# Reading a nanobody interface on arsenate reductase

The target is bacterial arsenate reductase, an enzyme that reduces arsenate to arsenite.

Target sequence: MKVLYICTHNRCRSILSEAITNQFSNGKIVAKSAGSQPAGEVHPLSIKYLQEAGISIDGLCSQSWDEFEAFEPDLVVTVCDSAAGESCPLWFGKSLKVHWGLADPSKLQGSEAQIADAFRATIEQIKQRVQQLLNLNVDVNDKVAFKAALADLGAA

Starting nanobody, numbered sequentially along the chain: QVQLVESGGGLVQAGGSLRLSCAASGRTSSIFAMGWFRQAQGKEREFVATIFLGSGGTYYTNSVKGRFTISRDDATNTVYLQMNSLKPEDTAIYYCAAVREGSFVDLDDPDFYNYWGQGTQVTVSS

Predicted complex (target, then binder):
């Protein structure tokens, strides 16, 4: 299964989702991330807390979704609400597109400890999401069955 | 455990306006998006508009952009659809729908909405 995670700036939530999906999917999911308006750099706290959790940061970058037609994702997942309704490149029409929102730990106003706890909680939430995706047991080429399986998955 | 009740439907002349309301009750803290679908006679249910309750982001199907506005009262679990410049093609049963916290959403697909109202009829005469 190939997953493209989208957030407007591609610096925190989509980066965390990519890194964690690649680390914990046992090679069954290949993940990439992109943005409609990429910041050009990954958030330093995303790097910090991925490294703290022992998760590879290799190849993470903030990049445009226009770069990913050749990737041919089976699933496009928007992870921030601002991305959910954005006009997409036409090639997204070949992929199943869904929204799976995450709170943004990089925008929390608080102590360093409160921000750290928010990043750690987000990382754990994404690990649980990876397990849910692995448990789908669906042929991604059967778009009707794939979409139905995602709809049935619902809140975890 | 969430109930949605629509109101505000009726008969209106082309070019007129209506405002639909959707009141949510029950475990409303578990909802993160609310929206509107419509179903014309003999057709499939189609997406109209959705609002994300946390961010306030709003999204519309192309045929209603610039004419319809979805909004929420900050103090209540009530969502509104202001429908202006109504056309006969807008005639349908309008359904309120909501998405449970933590669910996937496909904005255009009714199968991704967990809670539904009973619908309110909007009829636009020429």
């Amino acid at each position: 299964m190939k997953v493209l995670y989208i957030c407007t700036h591609n610096r925190c939530r989509s980066i965390l989702s990519e890194a964690i999906t690649n680390q914990f999917s046992n090679g069954k999911i290949v993940a990439k991330s992109a943005g409609s308006q990429p910041a050009g750099e990954v958030h330093p706290l995303s790097i910090k807390y991925l490294q703290e959790a022992g998760i590879s940061i290799d190849g993470l970058c903030s990049q445009s979704w226009d770069e990913f037609e050749a990737f041919e994702p089976d699933l496009v997942v928007t992870v921030c609400d601002s991305a959910a309704g954005e006009s997409c490149p036409l090639w997204f029409g070949k992929s199943l597109k869904v929204h799976w929102g995450l709170a943004d730990p990089s925008k929390l106003q608080g102590s360093e400890a409160q921000i750290a706890d928010a990043f750690r909680a987000t990382i754990e939430q994404i690990k649980q999401r990876v397990q849910q995706l692995l448990n789908l047991n669906v042929d991604v080429n059967d778009k009707v069955a794939f979409k139905a399986a995602l709809a049935d998955l619902g809140a975890a | 455990q969430v109930q949605l009740v629509e109101s505000g439907g009726g008969l209106v002349q082309a070019g007129g306006s209506l405002r639909l309301s959707c009141a949510a009750s029950g475990r409303t803290s578990s909802i993160f998006a609310m929206g509107w679908f419509r179903q014309a006679q003999g057709k499939e249910r189609e997406f109209v508009a959705t609002i994300f309750l946390g961010s306030g982001g709003t999204y519309y199907t192309n045929s209603v952009k610039g004419r319809f506005t979805i909004s929420r009262d900050d103090a209540t679990n009530t969502v509104y659809l202001q429908m202006n410049s109504l056309k006969p093609e807008d005639t349908a049963i309008y359904y309120c729908a909501a998405v449970r916290e933590g669910s996937f959403v496909d904005l255009d697909d009714p199968d991704f909405y967990n809670y539904w109202g009973q619908g309110t009829q909007v009829t636009v005469s020429s």

The target site spans a strand (K97 to W100), a mostly helical patch (D81 to E86) and the C-terminal region (K147 to A156). All complexes and binding outcomes here are computed, not measured. Each mutant is made from and compared with the incumbent, the best design so far.

## Mutant 1

Q: What does F104I do in CDR3?

A: It is predicted to bind far better and becomes the incumbent. The starting nanobody has no reliable placement, whereas I104 nestles against the target's V98, W100, L150 and L153. A compact, branched side chain probably fits this hydrophobic patch better than a ring.

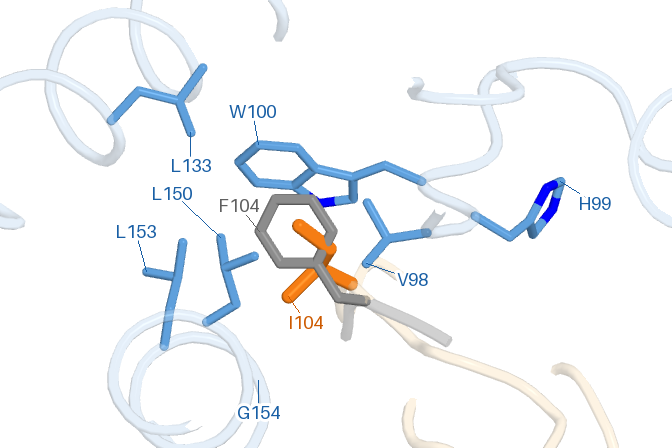
F104I near target V98, W100, L150 and L153, with the old side chain gray, the new one orange and target residues blue. Throughout, dashed lines are the polar contacts of just the one model drawn; a bond that most other predictions lack is treated as absent in the text.

## Mutant 2

Q: How does F32V/S103E/L107Q, spanning CDR1 and CDR3, fare?

A: It scores far below the incumbent. In the incumbent, F32 rests on target H99, S103 hydrogen-bonds to target G154's backbone, and L107 grazes target A84. The mutant cannot be placed reliably, and no single substitution can be blamed.

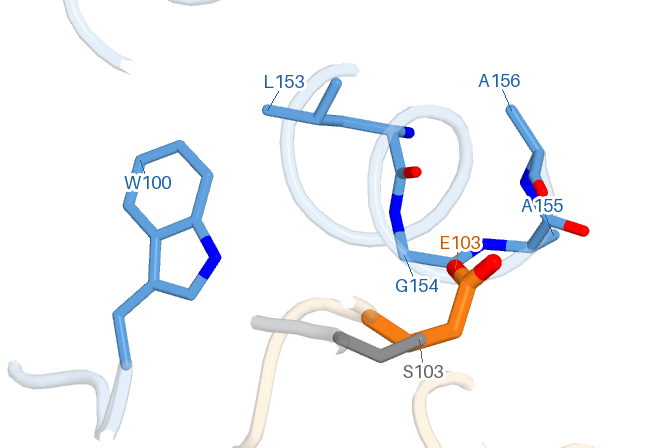
S103E beside target L153, G154 and A155.

## Mutant 3

Q: What follows from Y59E/S103I/F112R, in CDR2 and CDR3?

A: The model finds binding much less likely, and no dependable pose emerges. Y59 ordinarily lies against target G85, and F112 against target K147, L150 and A151. Charges may suit these contacts poorly, and isoleucine cannot make S103's side-chain hydrogen bond.

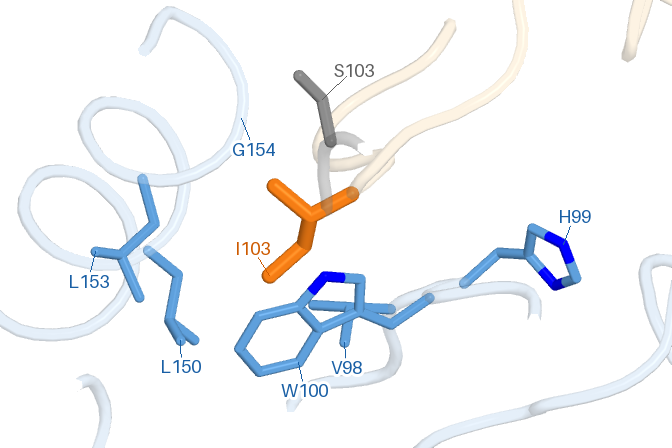
S103I near target W100, L153 and G154.

## Mutant 4

Q: What about S55H/I104D/D109E, also in CDR2 and CDR3?

A: A far weaker binder is expected, with its placement uncertain. Burying aspartate in I104's hydrophobic patch is a plausible cause. However, the mutant also alters S55, which skims target D81, and D109, which forms a salt bridge with target K147.

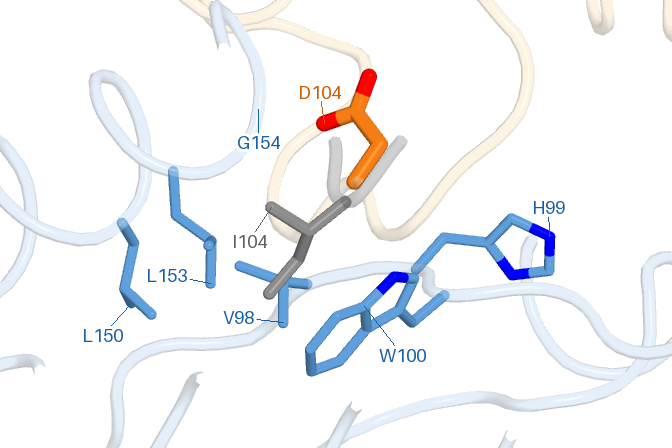
I104D beside target V98, W100, L150 and L153.

## Mutant 5

Q: How does F52T in CDR2 compare?

A: It is predicted to diminish binding sharply. F52 covers the target's D81, A84 and H99, and the mutant has no trustworthy pose. Threonine probably lacks the broad nonpolar face needed here.

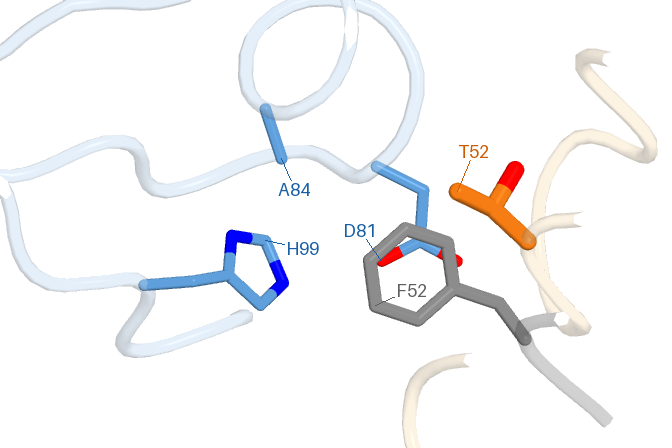
F52T beside target D81, A84 and H99.

## Mutant 6

Q: What happens with F32I in CDR1?

A: It scores far below the incumbent. Unlike F32, isoleucine keeps no lasting contact with target H99, which may explain the drop. Binder Y59 gains a hydrogen bond to target D81's backbone, while binder R100 loses one to target A156.

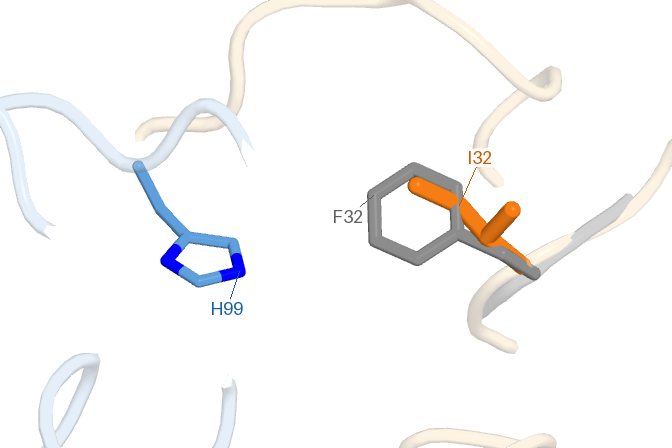
F32I near target H99.

## Mutant 7

Q: What is the effect of G102L in CDR3?

A: Predicted binding is much worse. G102's backbone hydrogen-bonds to target W100. L102 instead pairs with target H99's backbone and presses against target W100, L153 and G154. The pose shifts, and despite new hydrogen bonds, binder R100, S103 and I104 lose contacts with target A156, G154 and V98, respectively. The original arrangement apparently leaves little room for a side chain.

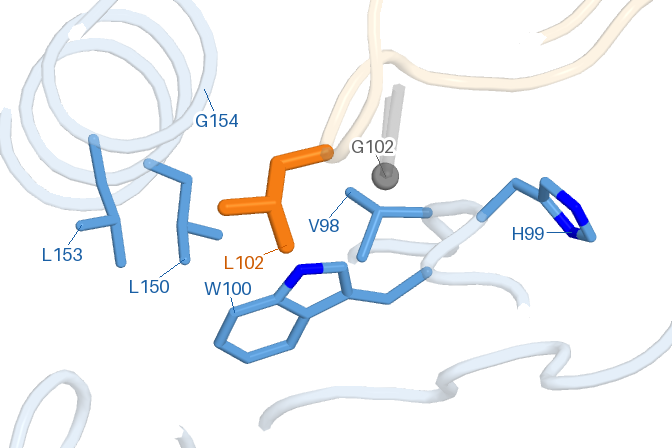
G102L among target H99, W100, L153 and G154.

## Mutant 8

Q: How does F52H in CDR2 fare?

A: It is far less likely to bind, by the model, and finds no convincing pose. Histidine keeps a ring but is smaller and more polar. Together with F52T, this suggests that target D81, A84 and H99 favor a large nonpolar partner.

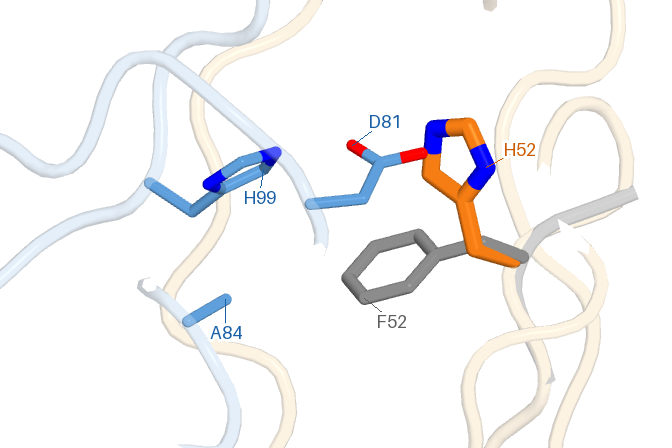
F52H beside target D81, A84 and H99.

## Mutant 9

Q: What does S55G/R100K/D111S do across CDR2 and CDR3?

A: It is expected to be a much weaker binder, and its pose is unresolved. S55 and D111 only brush the target, but R100 hydrogen-bonds to the backbone of target G154, A155 and A156. Lysine lacks arginine's forked head, making R100K a likely but unproven cause.

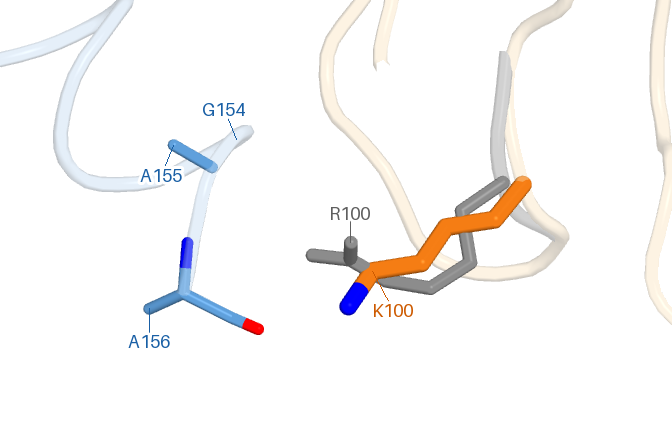
R100K beside target G154, A155 and A156.

## Mutant 10

Q: And S55I/S103Y/D106I, in the same loops?

A: It scores about level with the incumbent, which stays. I55 still only skims target D81. Y103 trades a hydrogen bond for packing against target G154 and A155. I106 gives up a salt bridge with target K147 but lies against it, L96 and V98. Binder G102 gains a hydrogen bond to target A156 as binder R100 loses one. Gains and losses may cancel.

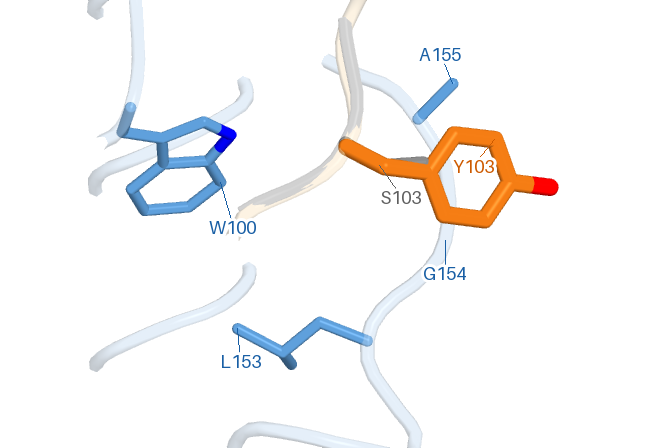
S103Y beside target G154 and A155.

## Mutant 11

Q: What comes of G57I in CDR2?

A: It is predicted to boost binding and becomes the incumbent. Glycine makes no lasting contact, but isoleucine reaches target D81 and S82. Binder Y59 also gains hydrogen bonds to their backbones and contact with target A84. Filling this gap probably steadies the loop.

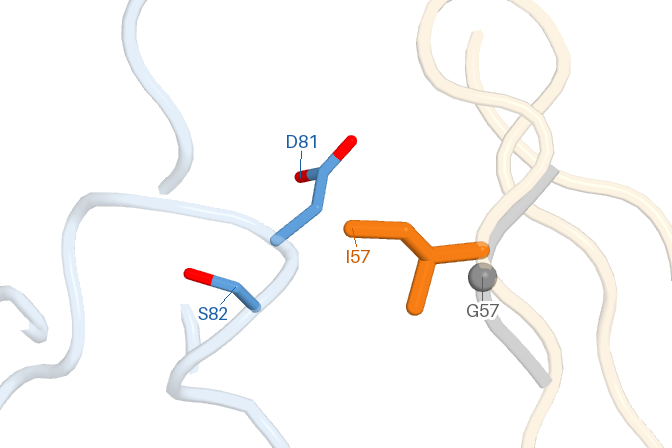
G57I beside target D81 and S82.

## Mutant 12

Q: How does S103G in CDR3 compare?

A: Binding is predicted to be far worse. Serine's hydrogen bond to target G154 disappears, and glycine merely grazes target H99 and W100. Binder R100's new hydrogen bond to target L153 does not appear to compensate. Position 103 seems to benefit from a side chain that engages G154, as serine and tyrosine do.

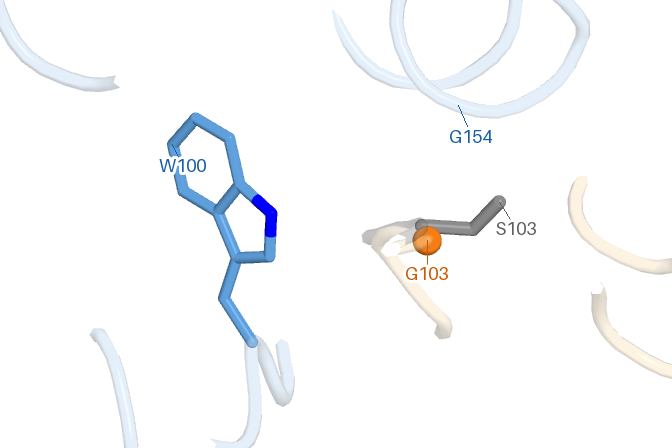
S103G near target W100 and G154.

## Mutant 13

Q: What does A33L do in CDR1?

A: It scores far below the incumbent. Neither residue holds a contact with the target, so the contacts do not explain this. Leucine might crowd the nanobody's own loops.

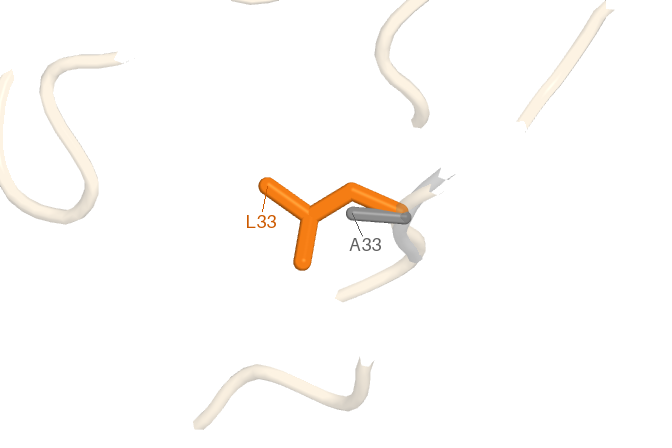
A33L, with no target residue close enough to be drawn.

## Mutant 14

Q: What about L107I in CDR3?

A: A much weaker binder is expected. In this incumbent, L107 sits against target A84, which isoleucine hardly reaches. Binder R100 also loses its hydrogen bond to target A156. Branching nearer the backbone may spoil the loop's fit.

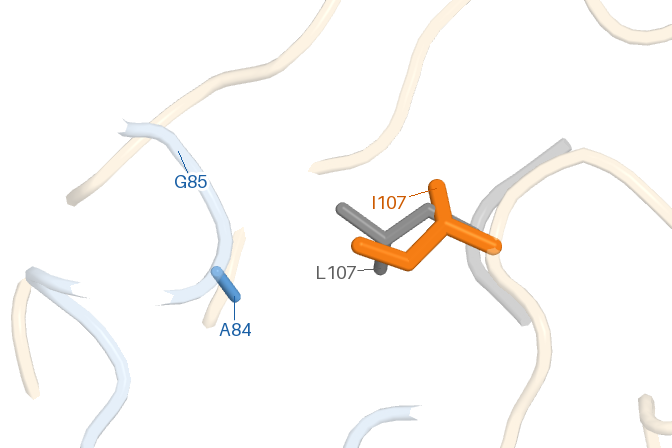
L107I near target A84 and G85.

## Mutant 15

Q: How does F32E/Y59R/D111I, spanning all three CDRs, fare?

A: It is predicted to bind better and becomes the incumbent. E32 turns F32's now faint contact with target H99 into a hydrogen bond, though it sits near the like-charged target D81. R59 replaces tyrosine's contacts along target D81 to G85 with a hydrogen bond to A84's backbone, and binder L107 loses its packing against that alanine. D111 only brushes target A151, whereas I111 settles against it and K147. No substitution can be credited alone.

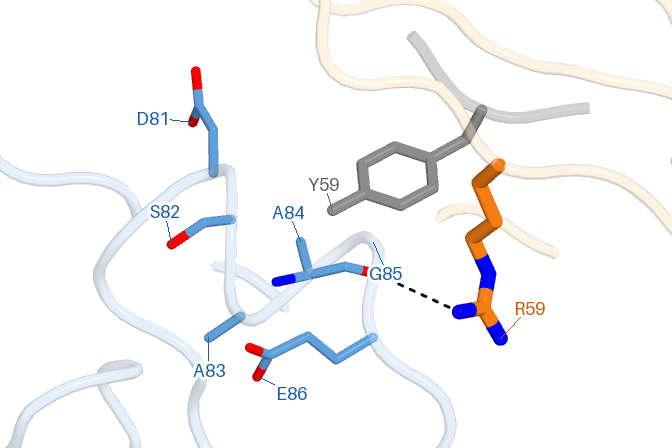
Y59R beside target D81, S82, A84 and G85.

## Mutant 16

Q: What follows from F112Y in CDR3?

A: The model makes binding less likely. Tyrosine keeps contact with target L150 and A151 but hydrogen-bonds to target K147's backbone instead of packing against that residue. Binder D106 loses its salt bridge to K147, and binder I111 its packing there. The hydroxyl seems to disrupt more than it adds.

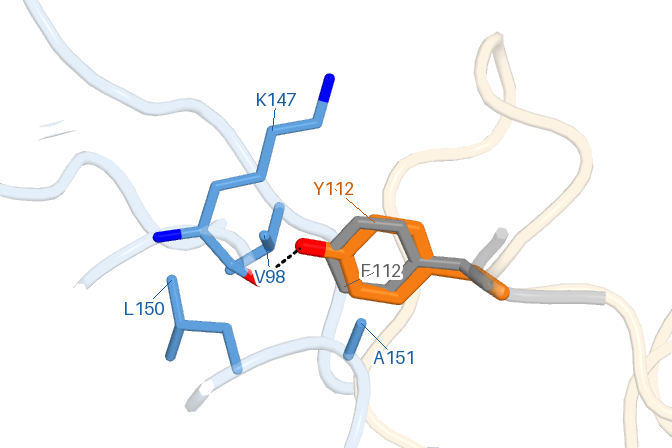
F112Y beside target K147, L150 and A151.

## Mutant 17

Q: What happens with L53R/T58I/S103G, in CDR2 and CDR3?

A: It scores below the incumbent. Position 53 still makes no lasting contact, and position 58 still only grazes target G85. G103 again loses hold of target G154, a likely cause given mutant 12. Binder E32 also loses its hydrogen bond to target H99, although binder F112 gains contact with target V98.

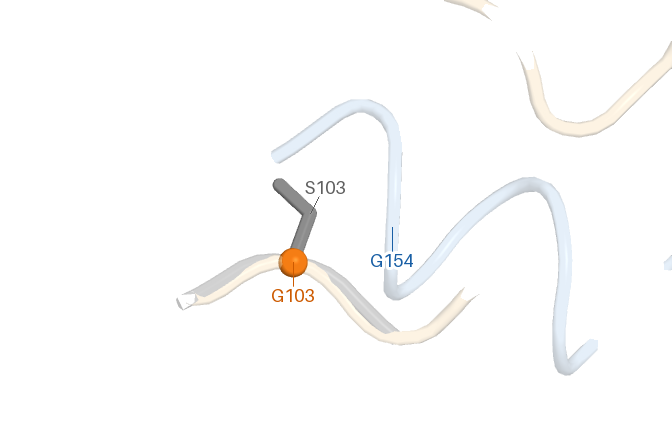
S103G near target G154.

## What the predictions favor

The best design is mutant 15, carrying F32E/G57I/Y59R/F104I/D111I. It has a confident modeled interface and is predicted to bind far better than the start.

Final sequence: QVQLVESGGGLVQAGGSLRLSCAASGRTSSIEAMGWFRQAQGKEREFVATIFLGSGITRYTNSVKGRFTISRDDATNTVYLQMNSLKPEDTAIYYCAAVREGSIVDLDDPIFYNYWGQGTQVTVSS

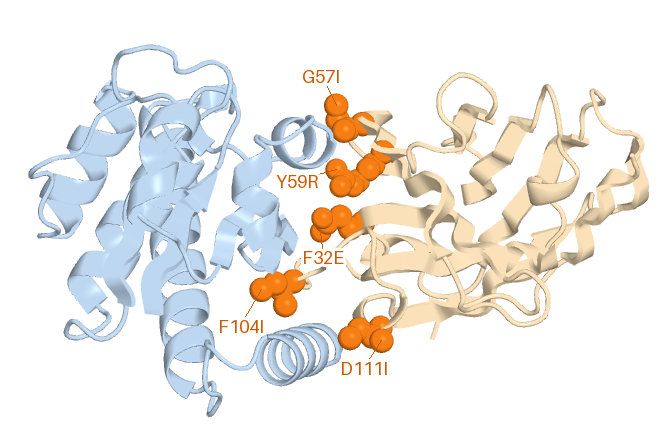
The final complex, with the target pale blue, the binder pale orange and side chains that differ from the start as orange spheres.

In CDR3, the predictions favor isoleucine at 104 for the target's V98, W100, L150 and L153, and phenylalanine at 112 for its K147, L150 and A151. Binder I111 adds packing there, while binder D106 and D109 form salt bridges with K147. The target's C-terminal backbone suits hydrogen-bond donors such as binder R100, S103 and N114. Binder G102 and V105 use their backbones to hold the target's strand.

In CDR2, the predictions favor phenylalanine at 52 and isoleucine at 57 around target D81. In CDR1, position 32 seems to need a side chain that reaches target H99.

They disfavor bulk at binder positions 33 and 102, glycine at 103, isoleucine at 32 or 107, smaller polar residues at 52, tyrosine at 112 and, less certainly, charge at 104.